# Reading a Mixed Polar and Greasy Surface: A Helical Minibinder on a 2'-5' RNA Ligase Family Protein

How does a small protein hold a surface that is greasy in the middle and charged around the edge? Hydrophobic side chains can cover the centre, but each charged neighbour needs a partner of opposite sign or a polar contact. The target is a 2'-5' RNA ligase family protein from Micrococcales, and the sequence shown may be only one of its domains. The binder is a 74-residue minibinder. Structures and binding effects alike are computed here: credible, perhaps, but never measured.

Target sequence: MDDEPRGASGLPPIEEWWPHLSIGARHEVLEHLRGPLPADARAEIARVTGQAVPAGAELSHIDVGYVETQQQPVD

Starting binder sequence: SRAIERQRRKLYRRYAGFGEAAERIIDEIYASLMRMAERAPDLSEETKERRVIRLMGKWAKNVFRAEERRARAQ

This is the structural model for those sequences.
Amino acid sequence: MDDEPRGASGLPPIEEWWPHLSIGARHEVLEHLRGPLPADARAEIARVTGQAVPAGAELSHIDVGYVETQQQPVD
Amino acid sequence: SRAIERQRRKLYRRYAGFGEAAERIIDEIYASLMRMAERAPDLSEETKERRVIRLMGKWAKNVFRAEERRARAQ
Repeated sequence: MDDEPRGASGLPPIEEWWPHLSIGARHEVLEHLRGPLPADARAEIARVTGQAVPAGAELSHIDVGYVETQQQPVD
Repeated sequence: SRAIERQRRKLYRRYAGFGEAAERIIDEIYASLMRMAERAPDLSEETKERRVIRLMGKWAKNVFRAEERRARAQ
């Protein structure tokens, strides 16, 4: 498990879907930075990417870093 | 790009203390940013380059900062 940091999440690359999520879906992801994503978020990710997202999918450490980077309003 | 490569090598050195996985993590961030740049054809190559360099540094910092918090919690 610890030797598959990115692909083990079961999610498509986060840059492919995060910018296209609705505000509500982004909120759901932000509330589940650790642990499984809720069904509504998984459904939007699947719709945006065309890739199925399994139950139990979680953000990887790299994905969490991406989201935290997007939350920081620094230029 | 020479500037992007210079940034990557700087990050390798900066985070070498996190072990061999550090370079892989930085490489994955780099790959993601390059894919994002490919999807922004309206941006100049210079703008894409600056964004990749800036975001690679910020994204890596956030990842490794989280790893430090976990190590301390042990």

On the target, I62, G65 and Y66 form the apolar centre. Around them lie acidic E15, E16 and E68, basic R6 and R34, and H61. The starting binder reaches this site with helices 2 and 3. Its W59 covers the centre, M36 lies against E15 and Y66, and S32, R35, R39, N62, E67, R69 and R70 make polar or charged contacts.

## The target's I62, G65 and Y66

The starting design is the first baseline. Trial 1 makes Q7Y + W59V, putting an aromatic ring on helix 1 and a small aliphatic side chain on helix 3. Does the binder tolerate the exchange?

The pair is strongly disfavored by the calculation, and the baseline stays. Q7 had no steady target contact, whereas W59 hydrogen-bonded to the backbone of I62 and covered I62, G65 and Y66. The variant has no reliably predicted placement, so its new contacts cannot be read. Valine is smaller and cannot make tryptophan's side-chain hydrogen bond, a likely part of the problem, though the trial does not separate the two substitutions.

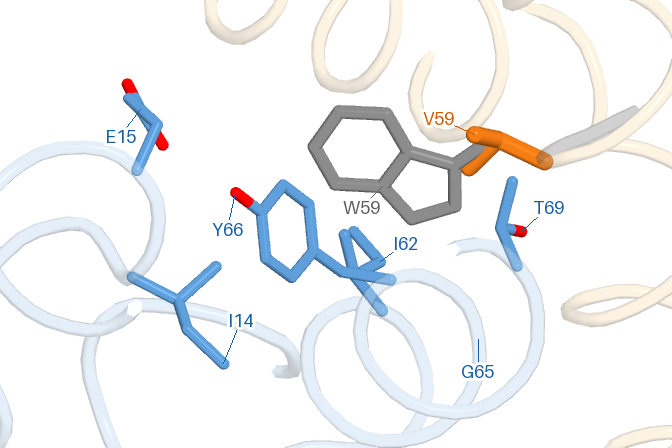
W59V laid onto the earlier design's pose, with the old side chain gray, the new one orange and the target's residues, including I62, G65 and Y66, blue. Each close-up shows one of several predicted models, with close polar atoms joined by dashes; the discussion ignores those that don't recur across predictions.

Trial 2 makes M36N + K58T + W59M on the same baseline. Can a long, flexible methionine stand in for the tryptophan while helix 2 gains a polar asparagine and helix 3 loses a lysine?

Predicted affinity falls steeply, and nothing is carried forward. M36 had touched E15 and Y66, K58 only grazed T69, Q72 and V74, and W59 made the contacts described above. Again the model gives no dependable pose. Methionine is greasy but lacks the ring and its hydrogen-bonding group, which may matter here; the blame could equally be shared with M36N.

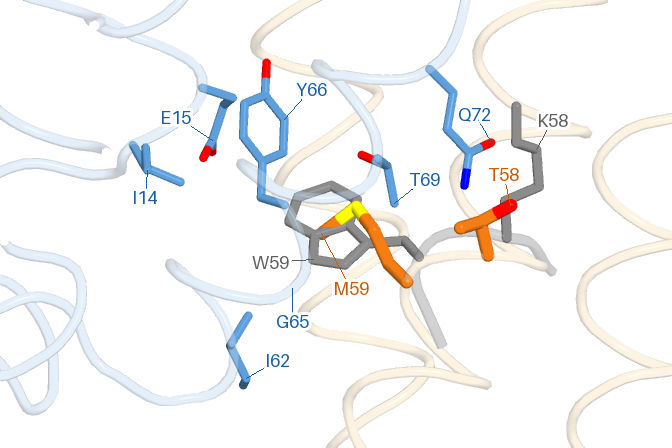
W59M and K58T near the target's I62, G65, Y66, T69 and Q72.

Trial 3 makes N62A alone, trimming a polar side chain on helix 3 to a methyl group. How much does that polar group matter?

By the score, the variant is level with the baseline, which stays. N62 had hydrogen bonds to T69 and Q72 and lay against G65 and E68; A62 keeps only G65. The lost polar contacts seem to add little to the prediction, perhaps because they are exposed to competing water.

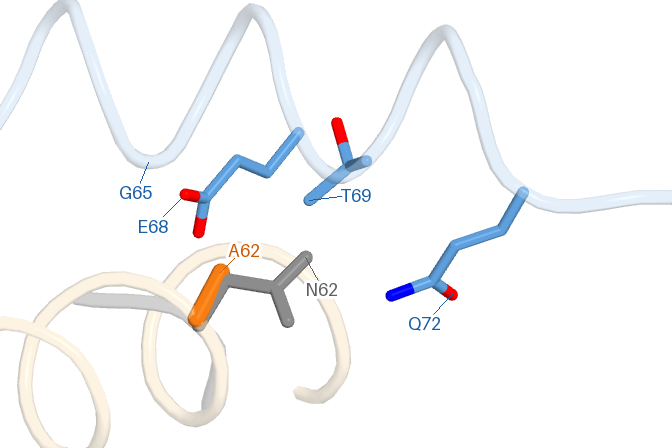
N62A beside the target's G65, E68, T69 and Q72.

## Helix 2 beside the target's E15

Trial 4 makes S32R, replacing a short neutral side chain on helix 2 with a long positive one. What does the added charge do?

S32R is predicted to bind far better and becomes the new baseline. S32 had hydrogen-bonded to the target's R6 and E15. R32 lies against E15 and forms salt bridges with E15 and D63. The likely reason is charge: a positive side chain suits two acidic neighbours.

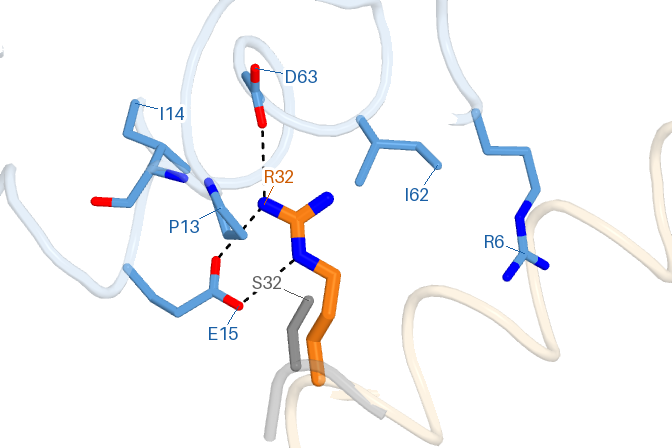
S32R near the target's R6, E15, I62 and D63.

Trial 5 makes R32Q + V63Y. The first keeps a polar side chain on helix 2 but removes its charge; the second puts a bulky ring on helix 3. Is polarity enough at position 32, and is there room at 63?

This pair is predicted to bind far worse, so R32 and V63 remain. R32 had paired with E15 and D63, while V63 made slight contact with H61, I62 and G65. No trustworthy pose emerges for the variant. Glutamine cannot form a salt bridge, which may contribute, but the larger ring at 63 is an equally open suspect.

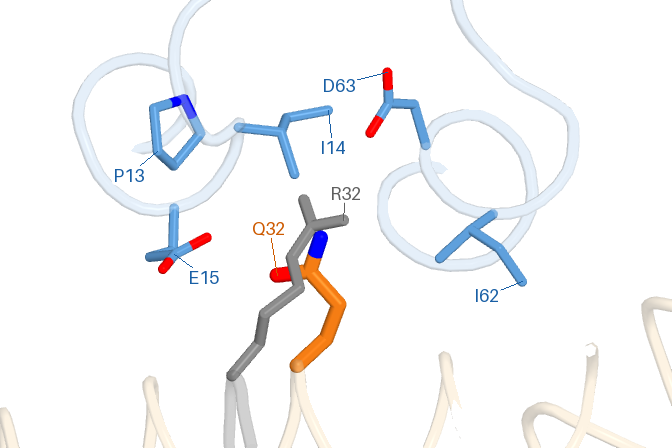
R32Q near the target's E15, I62 and D63.

Trial 6 makes R39V + R54Q + V63P. Two arginines lose their charge, one on each of helices 2 and 3, and a proline enters helix 3. Which matters more, the charges or the helix?

The trio is far inferior by the score, and the baseline holds. All three original residues made only light contact: R39 with E16, R54 with P73, V74 and D75, and V63 with H61, I62 and G65. The variant's placement is too uncertain to read. Proline commonly disrupts helices, so V63P is a reasonable suspect, though not an isolated one.

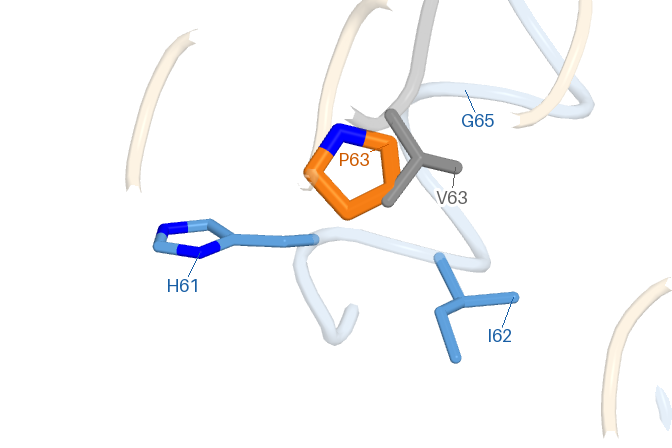
V63P near the target's H61, I62 and G65.

Trial 7 makes E28K, reversing a charge on helix 2. Does the sign matter here?

The calculation finds no clear difference, and E28 stays. E28 lay against I62; K28 does the same and also reaches E4. The opposite charges of lysine and E4 look compatible, yet the added contact brings no predicted gain.

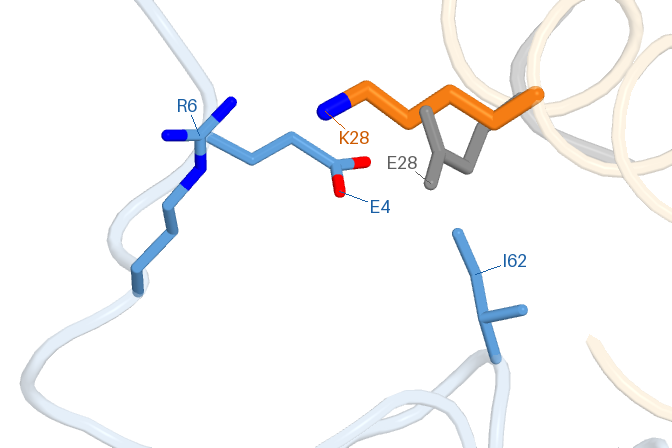
E28K near the target's E4, R6 and I62.

## Helix 3 beside the target's H61 and E68

Trial 8 makes R70W, exchanging a positive side chain on helix 3 for a large aromatic one. Is charge or surface area the better choice?

R70W is favored by the calculation and joins S32R in the baseline. R70 had hydrogen-bonded to H61 and lain against it. W70 gives up that hydrogen bond but covers both R34 and H61. Elsewhere, A66 now meets V64, and E67 forms a salt bridge with the target's R6. Removing a positive charge near R34 while adding an aromatic surface plausibly helps.

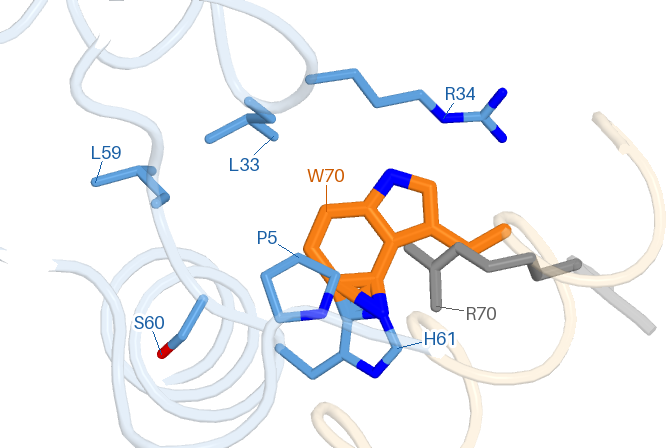
R70W near the target's L33, R34 and H61.

Trial 9 makes N62Q + R69K, lengthening one polar side chain on helix 3 and swapping one positive residue for another. Are such conservative changes harmless?

The double variant is predicted to weaken binding, and the baseline is kept. Q62 still lies against G65 and E68 but replaces N62's hydrogen bond to T69 with simple contact. R69 had a salt bridge with E68; K69 has no steady target contact. A66 also loses V64, while R32 gains P13. The lost charge pairing may explain the drop, but the trial cannot assign it to one substitution.

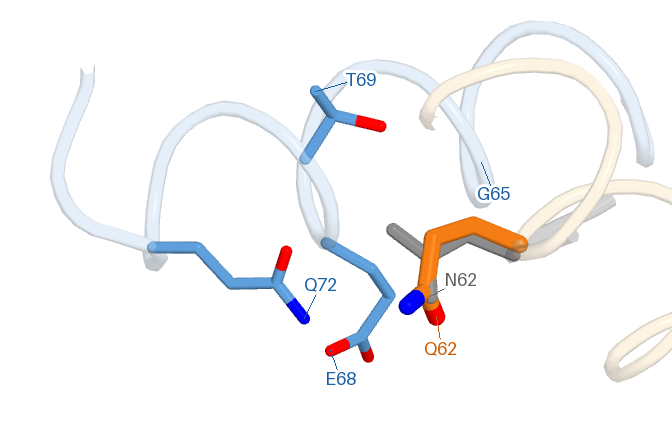
N62Q beside the target's G65, E68, T69 and Q72.

## The outer helix positions and the target's tail

Trial 10 makes F18K + A73G. A greasy residue on helix 1 becomes positive, and a small one near the end of helix 3 becomes smaller still. Can changes this far from the centre register?

Predicted affinity rises, and both substitutions enter the baseline. Neither F18 nor K18 has a steady target contact, and residue 73 only brushes R34 before and after. E67 even loses its contacts with R6 and H61. The contacts do not explain the improvement, nor show which substitution matters.

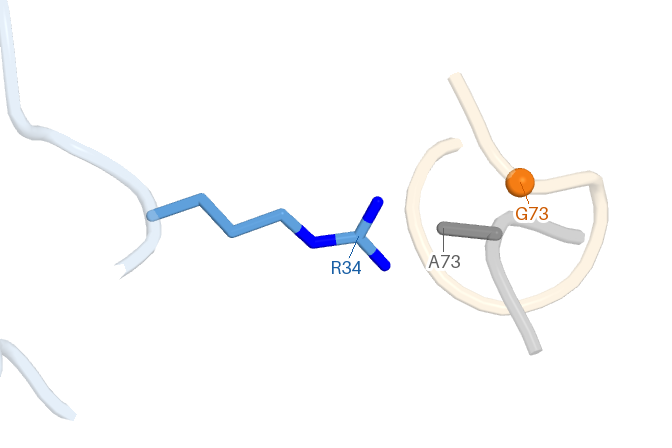
A73G near the target's R34.

Trial 11 makes R54K + R69K + Q74H. Two arginines on helix 3 become lysines, and a residue in the final loop becomes histidine. Does keeping the positive charges preserve the interface?

By the score this variant is inferior, and the baseline stands. K54 gains a salt bridge with D75, where R54 had no steady contact. K69, however, only grazes E68 instead of forming R69's salt bridge, and residue 74 loses its backbone hydrogen bond to R34. Those losses may outweigh the gain, but their shares are unknown.

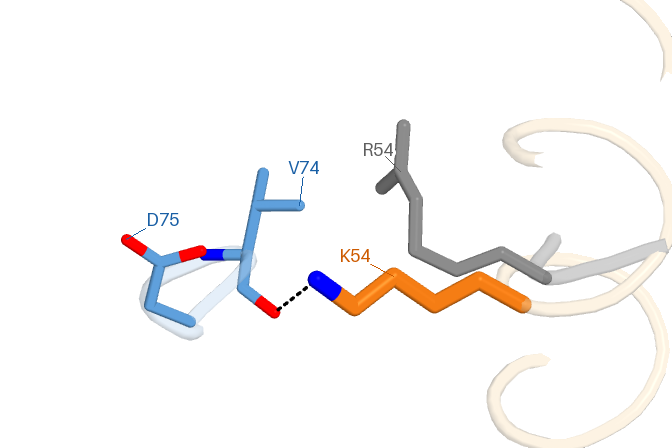
R54K near the target's V74 and D75.

Trial 12 makes E20K, another charge reversal on helix 2. What does it do on its own?

E20K is neither favored nor disfavored to any clear degree, so E20 stays. Neither side chain holds a steady target contact, which fits the flat result.

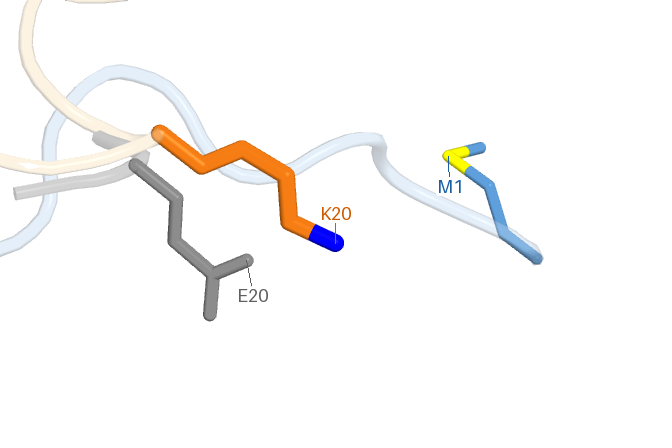
E20K near the target's M1.

Trial 13 makes R54W, placing a large aromatic side chain on helix 3. Is extra greasy contact enough to help?

The prediction is essentially unchanged, and R54 is retained. W54 rests on V74, where R54 had no steady partner. Apolar contact at this edge apparently adds little.

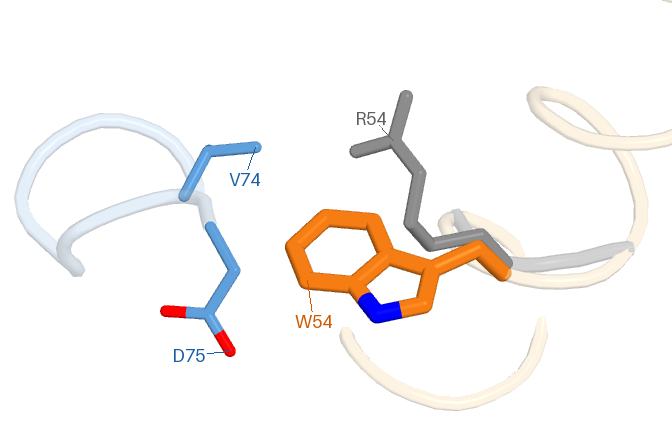
R54W near the target's V74 and D75.

## The target's I62 and H61 across both helices

Trial 14 makes I25T + E28D + W70E. Helix 2 gets a smaller, more polar residue and a shorter acid, while helix 3 exchanges its tryptophan for an acid. Can the interface afford to lose so much greasy surface?

The combination is superior by the score, and all three substitutions are carried forward. T25 keeps I62 but loses the target's R6, and D28 makes only slight contact with I62. W70 had covered L33, R34 and H61; E70 instead hydrogen-bonds to H61. An acid near R34 and H61 is chemically sensible, but the gain belongs to the trio.

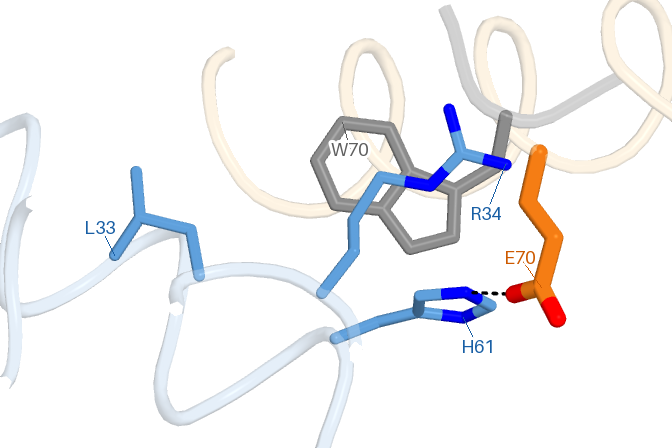
W70E near the target's L33, R34 and H61.

Trial 15 makes R32Y + R39Y, giving helix 2 two aromatic rings in place of two positive charges. Can tyrosine do arginine's work?

The pair is predicted to bind much worse and is dropped. R32 had a salt bridge with E15, and R39 lightly touched E16. The variant lacks a dependable pose. Neutral tyrosines cannot offer these acids a positive partner, a plausible cause that the paired design leaves unproven.

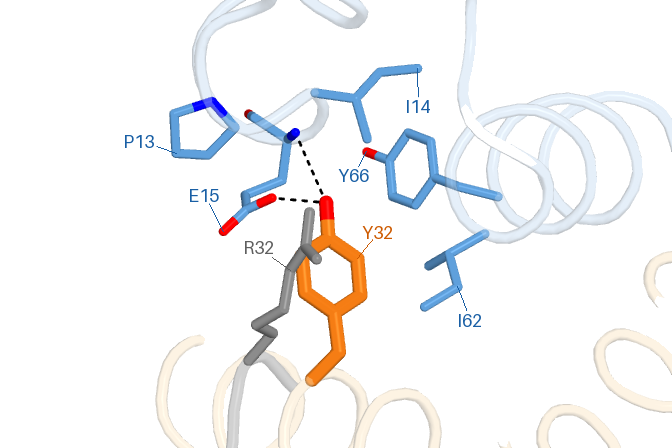
R32Y near the target's E15, I62 and Y66.

Trial 16 makes V63T + A66N + E70L on helix 3: two small apolar residues become polar, and an acid becomes greasy. Does this redistribution suit the site?

It is strongly disfavored by the calculation, and the baseline remains. Yet T63 keeps H61 and I62, N66 keeps V64 and adds a hydrogen bond to E68, and R32 gains a salt bridge with D63. L70 covers R34 and H61 but loses E70's hydrogen bond to H61. That one loss hardly accounts for so large a drop, so the contacts leave it unexplained.

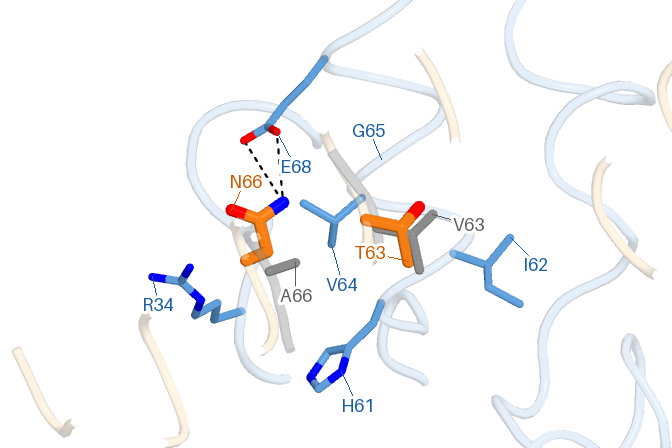
V63T and A66N near the target's H61, I62, V64 and E68.

The overall best is therefore the design from trial 14, predicted to bind far better than the start. It carries F18K, I25T, E28D, S32R, R70E and A73G.

Final binder sequence: SRAIERQRRKLYRRYAGKGEAAERTIDDIYARLMRMAERAPDLSEETKERRVIRLMGKWAKNVFRAEEREARGQ

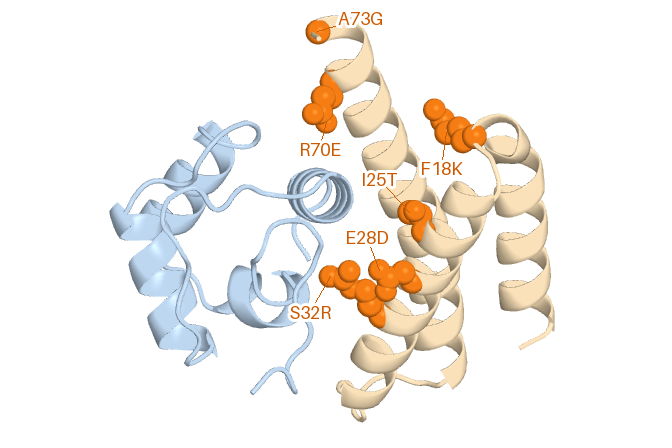
The whole final complex, with the target pale blue, the binder pale orange and the side chains that differ from the start shown as orange spheres.

## What this target wants from a binder

The predictions favor a tryptophan at 59, covering I62, G65 and Y66 and hydrogen-bonding to the backbone of I62. Valine and methionine fared badly there, though always alongside other substitutions. M36 supports helix 2 against E15, but its own importance is untested.

Position 32 has the clearest lesson: arginine beside E15 is a large predicted gain on its own. Neutral glutamine and tyrosine both appeared in failing combinations, which agrees with a need for positive charge without proving it. At 69, arginine pairs with E68, and lysine appeared in two weaker combinations, so arginine is the safer choice.

At 70, tryptophan alone improves on arginine, and glutamate came with a further gain in a trio. Leucine appeared only in a poor combination. An acid that can hydrogen-bond to H61 is thus a supported choice, not a proven optimum. Valine at 63 and alanine at 66 are best kept, since every combination that changed them scored far lower.

Other positions look more forgiving. N62 can become alanine, E28 lysine, E20 lysine and R54 tryptophan with little predicted change. The predictions advise against giving up W59 or the positive charge at 32, against proline within helix 3, and against assuming that an added contact means stronger binding.